Target, a HEPN domain-containing protein from Clostridia: MSELLNRQLALRWLKYAKNDLHAATIMLSRDDVAPRTACFLAQQSAEKALKSVLILKGLDVIKTHDLDAISERLPEIDYLRFESLDLSWLTEWSVSSRYPGDWPEALNEDAEKAVAIATEVIATCQKCFYD

Starting binder, a 70-residue minibinder: SDEDEEILRELKEHLERLKDIIKTLKRLPKNGTFKNPEDKEILERTLKDLEEDYPELKERYEKFKKKFNN

Predicted complex (target, then binder):
């Protein structure tokens, strides 16, 4: 019973993650929006996707934007699926970045990279739902 | 203390960064033309999620600021 509830809640979080990724791609396509908006939304997407797997596994969701910290709470078999993805780089686009003053300067290439990483995070997280 | 001043500054910076993103997302549905009607709904959902995060962060900042000033 609780496993079914975990799965239902986790699917909702994954849906929100996919929504944020879609929003990031919309921002990436617009000339009137700074690239950092897409970077931020891509980070939010990856964060929600990783948290969805914590929920799926019945683990506590920690309040952090640090994507490595979230993934490291997963069992080793699941954590290793993310080893090739540069989660530390994507983490830097959260609002909690330690960059003094403004966020890091974002280029279009950064936004494209951020969206690409978030896409792979979601795909990897989605696979956990079918194991 | 110096640590408390840094935490206060960081919380204020986080709040301002989130506020700027929310402002951007509020502006686009009102002023933009979308080829796909779903895109407007997508952005409105994202905005709702962020607007739920903002008051929590603001409350943390105000509580910490009040303790710092006392």
């Amino acid at each position: 019973m609780s496993e079914l509830l975990n799965r239902q809640l986790a699917l909702r979080w994954l849906k929100y993650a996919k929504n944020d990724l879609h929003a990031a791609t919309i921002m990436l396509s617009r000339d009137d929006v700074a690239p950092r908006t897409a970077c931020f939304l891509a980070q939010q997407s990856a964060e929600k996707a990783l948290k969805s797997v914590l929920i799926l596994k019945g683990l506590d969701v920690i309040k952090t934007h640090d994507l490595d910290a979230i993934s490291e709470r997963l069992p080793e078999i699941d954590y290793l699926r993310f080893e090739s993805l540069d989660l530390s780089w994507l983490t830097e686009w959260s609002v909690s970045s330690r960059y003094p003053g403004d966020w890091p300067e974002a280029l279009n290439e950064d936004a494209e990279k951020a969206v690409a990483i978030a896409t792979e995070v979601i795909a990897t997280c989605q696979k956990c739902f079918y194991d | 203390s110096d640590e408390d001043e840094e935490i206060l500054r960081e919380l204020k910076e986080h709040l301002e960064r989130l506020k700027d993103i929310i402002k951007t997302l509020k502006r686009l549905p009102k002023n933009g033309t979308f080829k796909n009607p779903e895109d407007k709904e997508i952005l409105e959902r994202t905005l709702k999620d962020l607007e739920e995060d903002y008051p929590e962060l603001k409350e943390r900042y105000e509580k910490f600021k009040k303790k710092f000033n006392n």

The site spans a helical face of the target and its neighbouring loops. The binder's first helix runs past the target's Val95–Arg98 loop, Phe40 and Met27, while its second lies against Asn19, His22, Ala23 and Ile26. Every structure and outcome here is a computer prediction, with nothing measured in a lab.

## Candidate 1

Does H14F reduce predicted binding to the target?

Result: Yes, sharply. The binder's His14, in the first helix, rests against target Val95 and Ser96, and with phenylalanine there the model finds no reliable placement. A purely nonpolar ring may suit this starting arrangement poorly. The starting design remains the current lead.

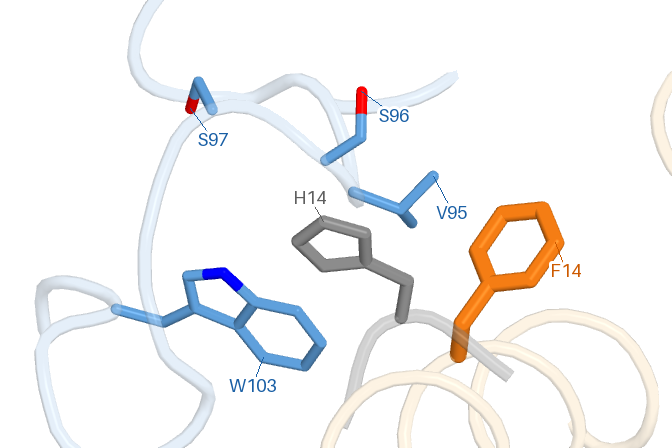
H14F near target Val95 and Ser96, with the old side chain gray, the new one orange and target residues blue. These views use one predicted model apiece and draw its polar contacts as dashes; the description keeps to bonds found in a majority of the models.

## Candidate 2

Would E10Q/H14Y/R17N/D49N bind more weakly or more strongly than the current lead?

Result: More strongly, by prediction, and all four edits carry forward. The binder shifts. Its Tyr14 lies against target Phe40, Gln44, His65 and Ser94, hydrogen-bonding to Gln44. Binder Asn17 touches target Phe40 and bonds to the backbone of Ser94 and Ser96, replacing arginine's bonds to Val95, Ser97 and Tyr99.

Binder Gln10 trades a salt bridge with target Arg98 for contact with Val95. D49N gives up a bridge to target Lys48 but removes a negative charge near target Asp20. No edit can be credited alone.

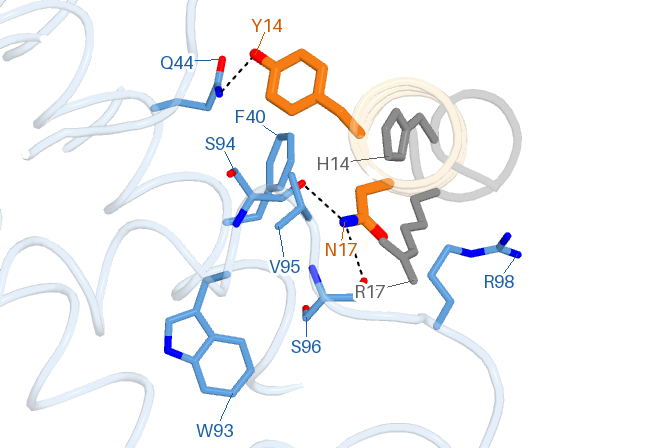
R17N and H14Y among target Phe40, Gln44, Ser94 and Ser96.

## Candidate 3

What is the verdict on D20F/L28V/D39S/T46V: tighter, looser or the same?

Result: Much looser, as modelled, with no dependable pose. In the current lead, binder Asp20 pairs with target Arg98, and binder Leu28 nestles against target Met27, Arg30 and Val33. Binder Asp39 touches target Ile26, and binder Thr46 hydrogen-bonds to target Asn19. Losing the charge pair or shortening the leucine could each matter.

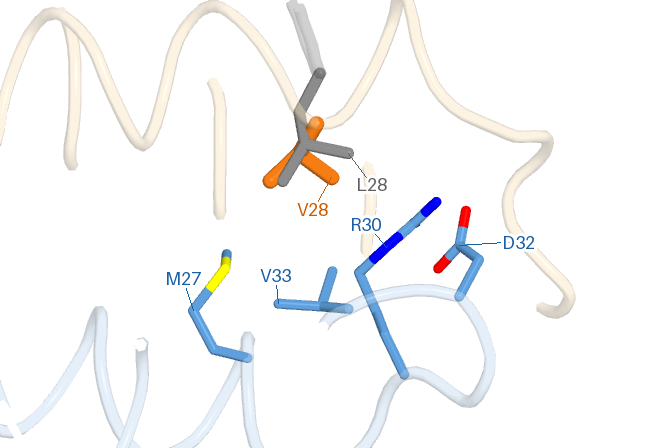
L28V beside target Met27, Arg30 and Val33.

## Candidate 4

True or false: N17D/R27H/D39N/L43M strengthens predicted binding.

Result: False; it gets far weaker, and no convincing complex forms. Binder Asn17 loses the amide that can donate hydrogen bonds to the target's backbone. Binder Leu43, which fits against target Ala23, Ile26 and Met27, becomes a more flexible methionine. Either might contribute, as might the edits at binder positions 27 and 39, which lie by target Asp32 and Ile26.

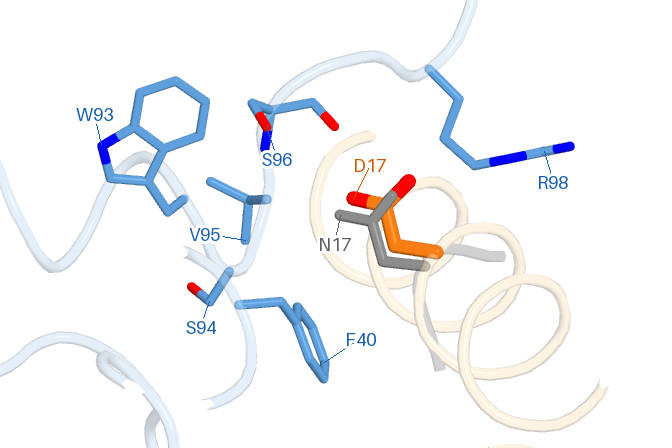
N17D laid onto the earlier design's pose, near target Phe40, Ser94 and Ser96.

## Candidate 5

Could you check whether Q10E/I42Q/L50V/R60L gives the target a stronger partner?

Result: No, a much weaker one is predicted, without a trustworthy pose. Binder Ile42 ordinarily covers target His22, Ala23 and Ile26, a largely nonpolar patch that plausibly suits glutamine less well. Binder Gln10 and Arg60, touching target Val95 and Lys63 respectively, also change, so the cause stays open. Binder Leu50 has no lasting target contact to lose.

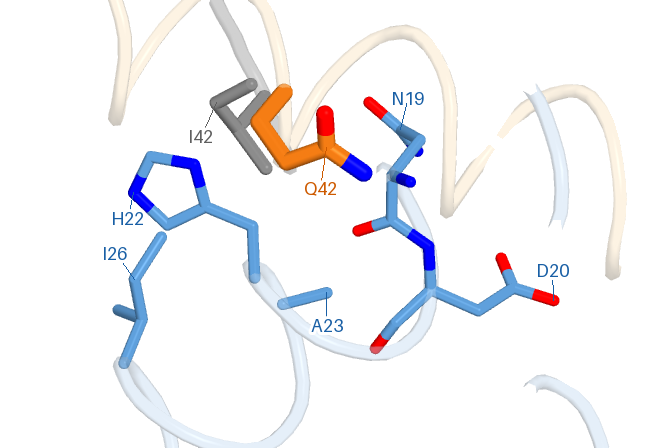
I42Q laid onto the earlier design's pose, by target His22, Ala23 and Ile26.

## Candidate 6

Is D39L likely to gain or lose affinity?

Result: It is predicted to lose a great deal, and the binder finds no secure position. Its Asp39 touches target Ile26, seemingly a good neighbour for leucine, so the contacts do not explain this. Aspartate may help shape the start of the binder's second helix.

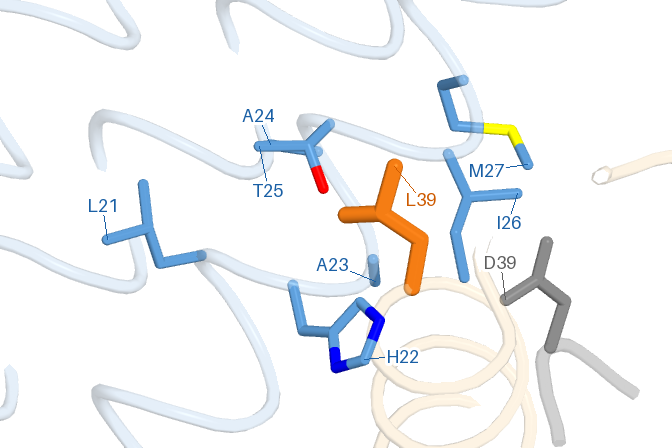
D39L laid onto the earlier design's pose, near target His22 and Ile26.

## Candidate 7

Does Q10N/E13K/Y14F/N49Q reduce predicted binding?

Result: Yes, greatly. Binder Asn10 only grazes target Val95, and binder Lys13 loses glutamate's contacts with target Val95 and Ser97. The binder's ring at 14 keeps target Phe40 but leaves Gln44 and His65, while its Gln49 merely brushes target Lys48. The unedited binder Asn17 also lets go of target Phe40 and Ser94, suggesting that the first helix sits less snugly.

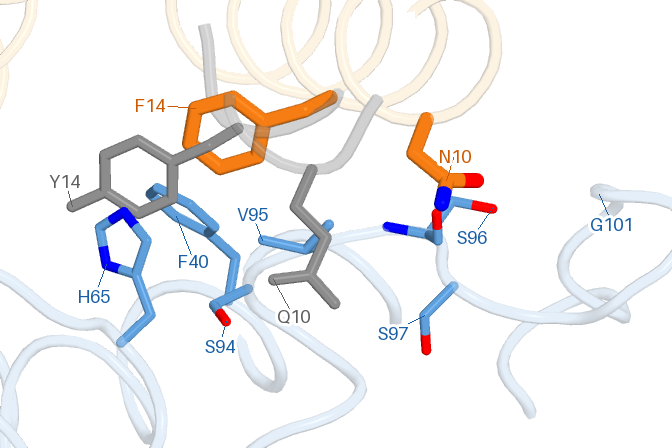
Y14F and Q10N near target Phe40, His65 and Val95.

## Candidate 8

Would E16M bind more weakly or more strongly than the current lead?

Result: Probably neither; the predictions are roughly equal. Neither side chain at binder position 16 holds a consistent target contact here, so methionine probably has little to bury. The edit is not kept.

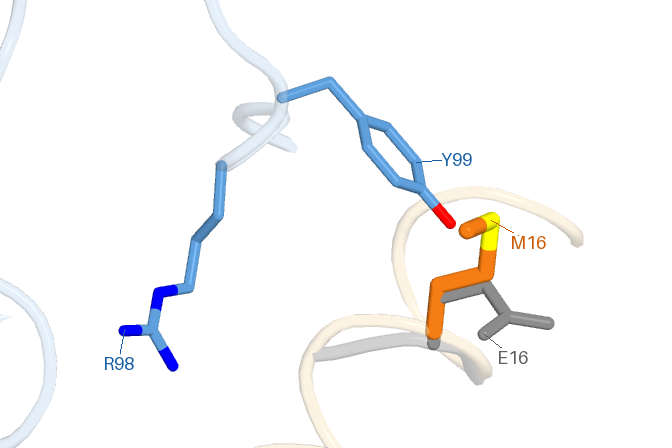
E16M near target Arg98 and Tyr99.

## Candidate 9

Is R60E tighter, looser or the same?

Result: Far looser in the model, which cannot place the binder with confidence. Binder Arg60 lies along target Lys63. Glutamate might be expected to attract that lysine, so simple charge pairing does not account for the outcome.

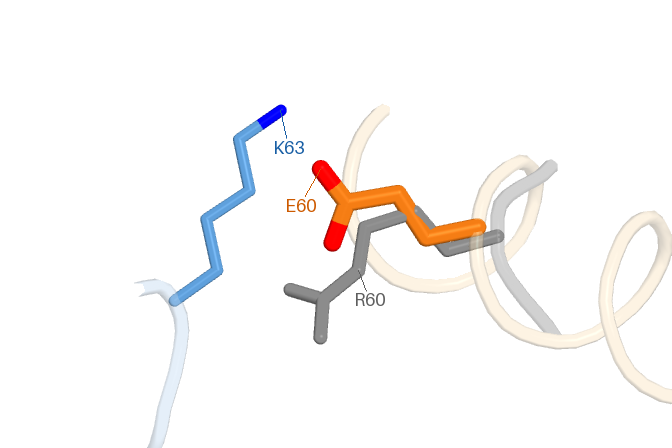
R60E laid onto the earlier design's pose, beside target Lys63.

## Candidate 10

True or false: L57W strengthens predicted binding.

Result: True, and this becomes the current lead. Leu57, in the binder's second helix, makes no regular contact with the target, whereas tryptophan reaches target Lys63 and His65. Its broad ring probably extends the interface by covering the lysine's hydrocarbon stem and the histidine. The gain belongs to this edit alone.

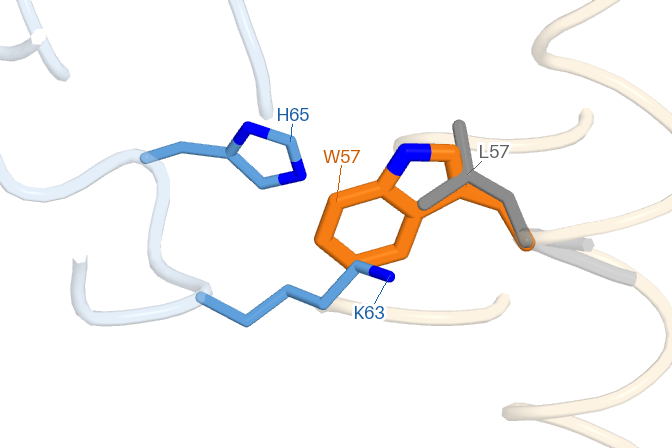
L57W beside target Lys63 and His65.

## Candidate 11

Does N17D give the target a stronger partner than the current lead?

Result: No, a far weaker one by prediction. Binder Asp17 forms salt bridges with target Arg36 and Arg98 but loses asparagine's hydrogen bonds to the Ser94 and Ser96 backbone. Binder Gln10 and Glu13 also come away from target Val95. Aspartate's side chain cannot donate hydrogen bonds, and the new charge pairs apparently do not compensate.

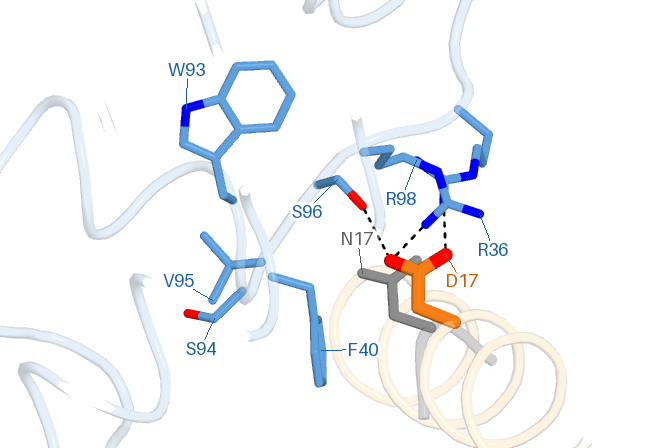
N17D among target Arg36, Ser94, Ser96 and Arg98.

## Candidate 12

Is E13K/D39N/I42V/T46L likely to gain or lose affinity?

Result: A large loss is predicted. Binder Leu46 meets target Leu41, giving up threonine's hydrogen bond to Asn19 and contact with Ala23, and binder Ile21 leaves target Thr37. The bulkier leucine may disturb the fit, though nothing isolates it. Meanwhile, binder Lys13 still touches target Val95, binder Val42 still covers target Ala23 and Ile26, and binder Asn39 gains a hydrogen bond to target His22.

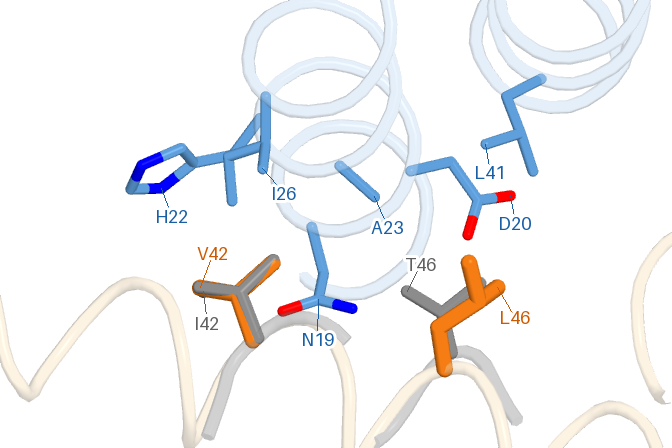
I42V and T46L by target Asn19, Ala23, Ile26 and Leu41.

## Candidate 13

Does N17W/D20Q/T33W/W57S reduce predicted binding?

Result: Yes, heavily. Binder Trp17 leans on target Arg36 and Phe40 without asparagine's backbone bonds. Binder Gln20 loses the salt bridge to target Arg98, and binder Ser57 no longer reaches target Lys63 or His65. In the binder's loop, position 33 only skims target Arg30 either way. The losses may well add up.

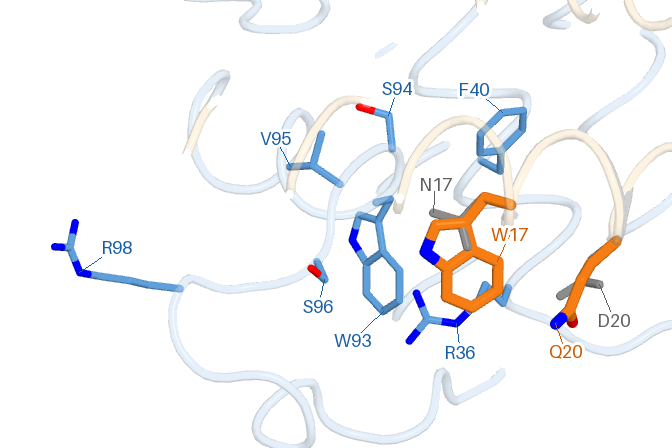
N17W and D20Q near target Arg36, Phe40 and Arg98.

## Candidate 14

Would I21A/T24V/P55A/W57V bind more weakly or more strongly than the current lead?

Result: Probably neither; modelled binding is about equal, and the current lead stays. Binder Ala21 keeps target Phe40 but loses Thr37, while binder Val24 spreads from target Val33 to Met27 and Thr37. Binder Val57 loses tryptophan's contacts, and position 55 stays off the interface. Added nonpolar packing may offset the losses.

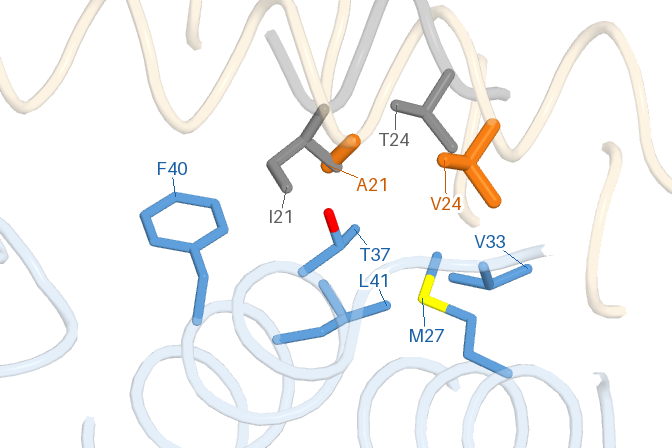
I21A and T24V by target Met27, Val33, Thr37 and Phe40.

## Candidate 15

What is the verdict on Y14F/I21A/T24V/L25I: tighter, looser or the same?

Result: About the same, as predicted, so nothing is kept. Binder Phe14 loses the hydrogen bond to target Gln44 yet retains tyrosine's packing partners, suggesting the ring matters more than its hydroxyl in this pose. Binder Val24 again picks up target Thr37 as binder Ala21 releases it, and binder Ile25 just reaches target Met27.

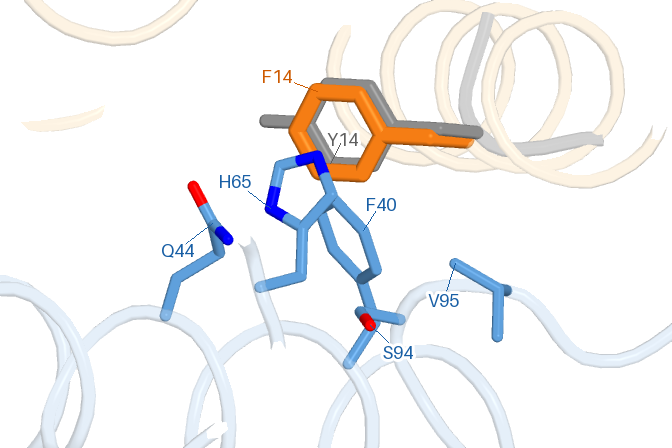
Y14F among target Phe40, Gln44, His65 and Ser94.

## Candidate 16

True or false: N49V strengthens predicted binding.

Result: False; it is essentially unchanged, and the edit is dropped. Binder Val49 sits against target Tyr16, which asparagine only brushes, while binder Glu16 loses a salt bridge it has in the current lead, to target Arg98. The added contact may be too peripheral to matter.

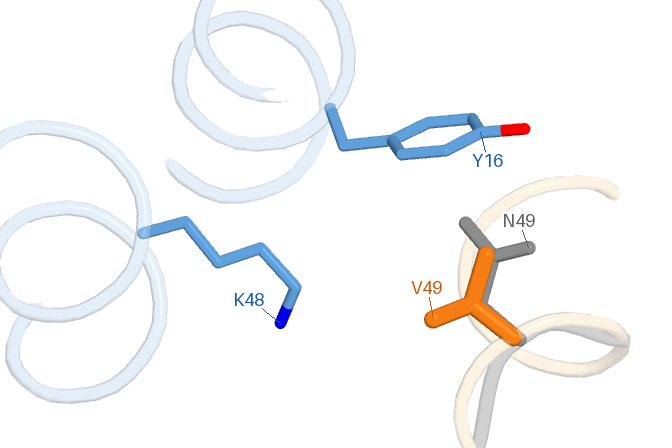
N49V near target Tyr16 and Lys48.

## Candidate 17

Could you check whether Y14F/I21A/T46V/R60D gives the target a stronger partner?

Result: No, an equivalent one is predicted, leaving the current lead in place. Binder Phe14 and Ala21 both stay on target Phe40. Binder Val46, close to threonine in shape, touches target Asn19 and Ala23 without the hydrogen bond. Binder Asp60 replaces a like-charge encounter with a salt bridge to target Lys63. Despite the earlier R60E result, an acid is tolerated in this setting.

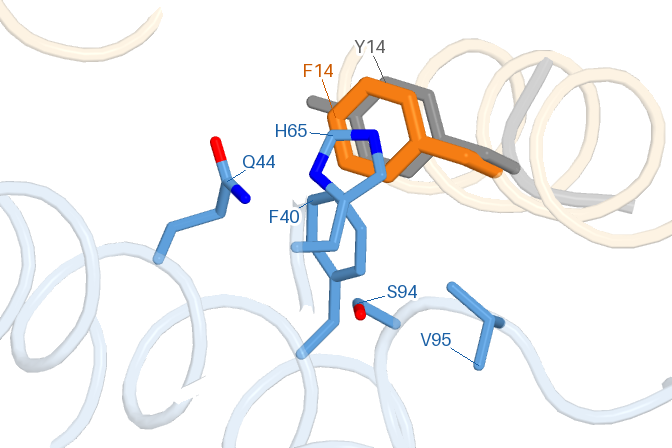
Y14F beside target Phe40, Gln44 and His65.

## Candidate 18

Is E13T/Y14F/L18A/L25I likely to gain or lose affinity?

Result: It is predicted to gain, and all four edits carry forward. Binder Thr13 widens glutamate's contact with target Val95 to include Ser96 and Ser97, and binder Ile25 now settles on target Met27. Binder Phe14 keeps tyrosine's neighbours, while binder Ala18 largely withdraws from target Phe40.

Elsewhere, binder Arg9 bonds to the backbone of target Val95, and binder Trp57 adds target Thr64. Smaller side chains may let the helix sit closer, though the credit cannot be divided.

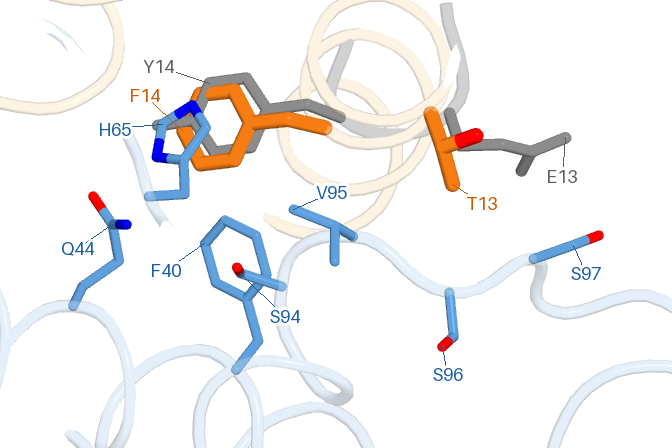
Y14F and E13T near target Phe40, His65, Val95, Ser96 and Ser97.

## What the predictions favor

Candidate 18 is the best design overall, with a confidently modelled interface and far better predicted binding than the start. It carries E10Q/E13T/H14F/R17N/L18A/L25I/D49N/L57W.

Final binder: SDEDEEILRQLKTFLENAKDIIKTIKRLPKNGTFKNPEDKEILERTLKNLEEDYPEWKERYEKFKKKFNN

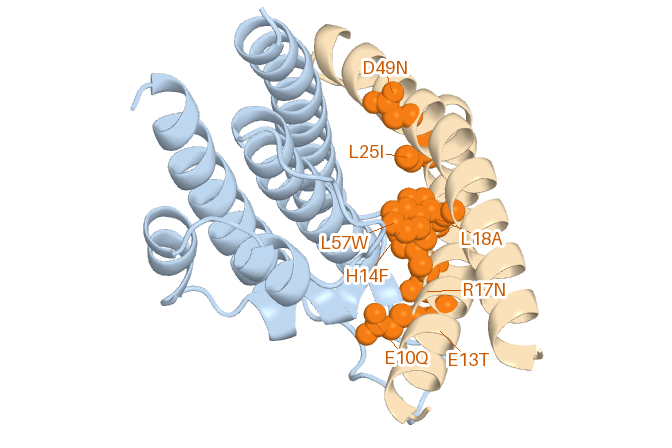
The whole final complex, with the target pale blue, the binder pale orange and side chains that differ from the start as orange spheres.

On the binder's first helix, the predictions favor an aromatic ring at 14 against target Phe40, Gln44 and His65, and asparagine at 17 bonding to the target's Ser94 and Ser96 backbone. Tyrosine and phenylalanine both serve at 14 in the shifted pose, although phenylalanine alone fares badly in the starting design. The best design also places Gln10 and Thr13 on the target's Val95 loop, Asp20 opposite target Arg98, and nonpolar residues at 21, 25 and 28 across target Phe40, Thr37, Met27 and Val33.

On the second helix, they favor keeping nonpolar Ile42 and Leu43 over target Ala23 and Ile26, with a compact threonine or valine at binder position 46, though these positions are only tested in groups. Tryptophan at 57 helps by reaching target Lys63 and His65, but can be traded away alongside other edits.

The clearest things to avoid in the binder are N17D, D39L and R60E, each a large predicted loss alone. Lysine at 13 is also suspect, appearing only in much poorer combinations. A new salt bridge does not guarantee a predicted gain here, especially when it costs hydrogen bonds to the target's backbone.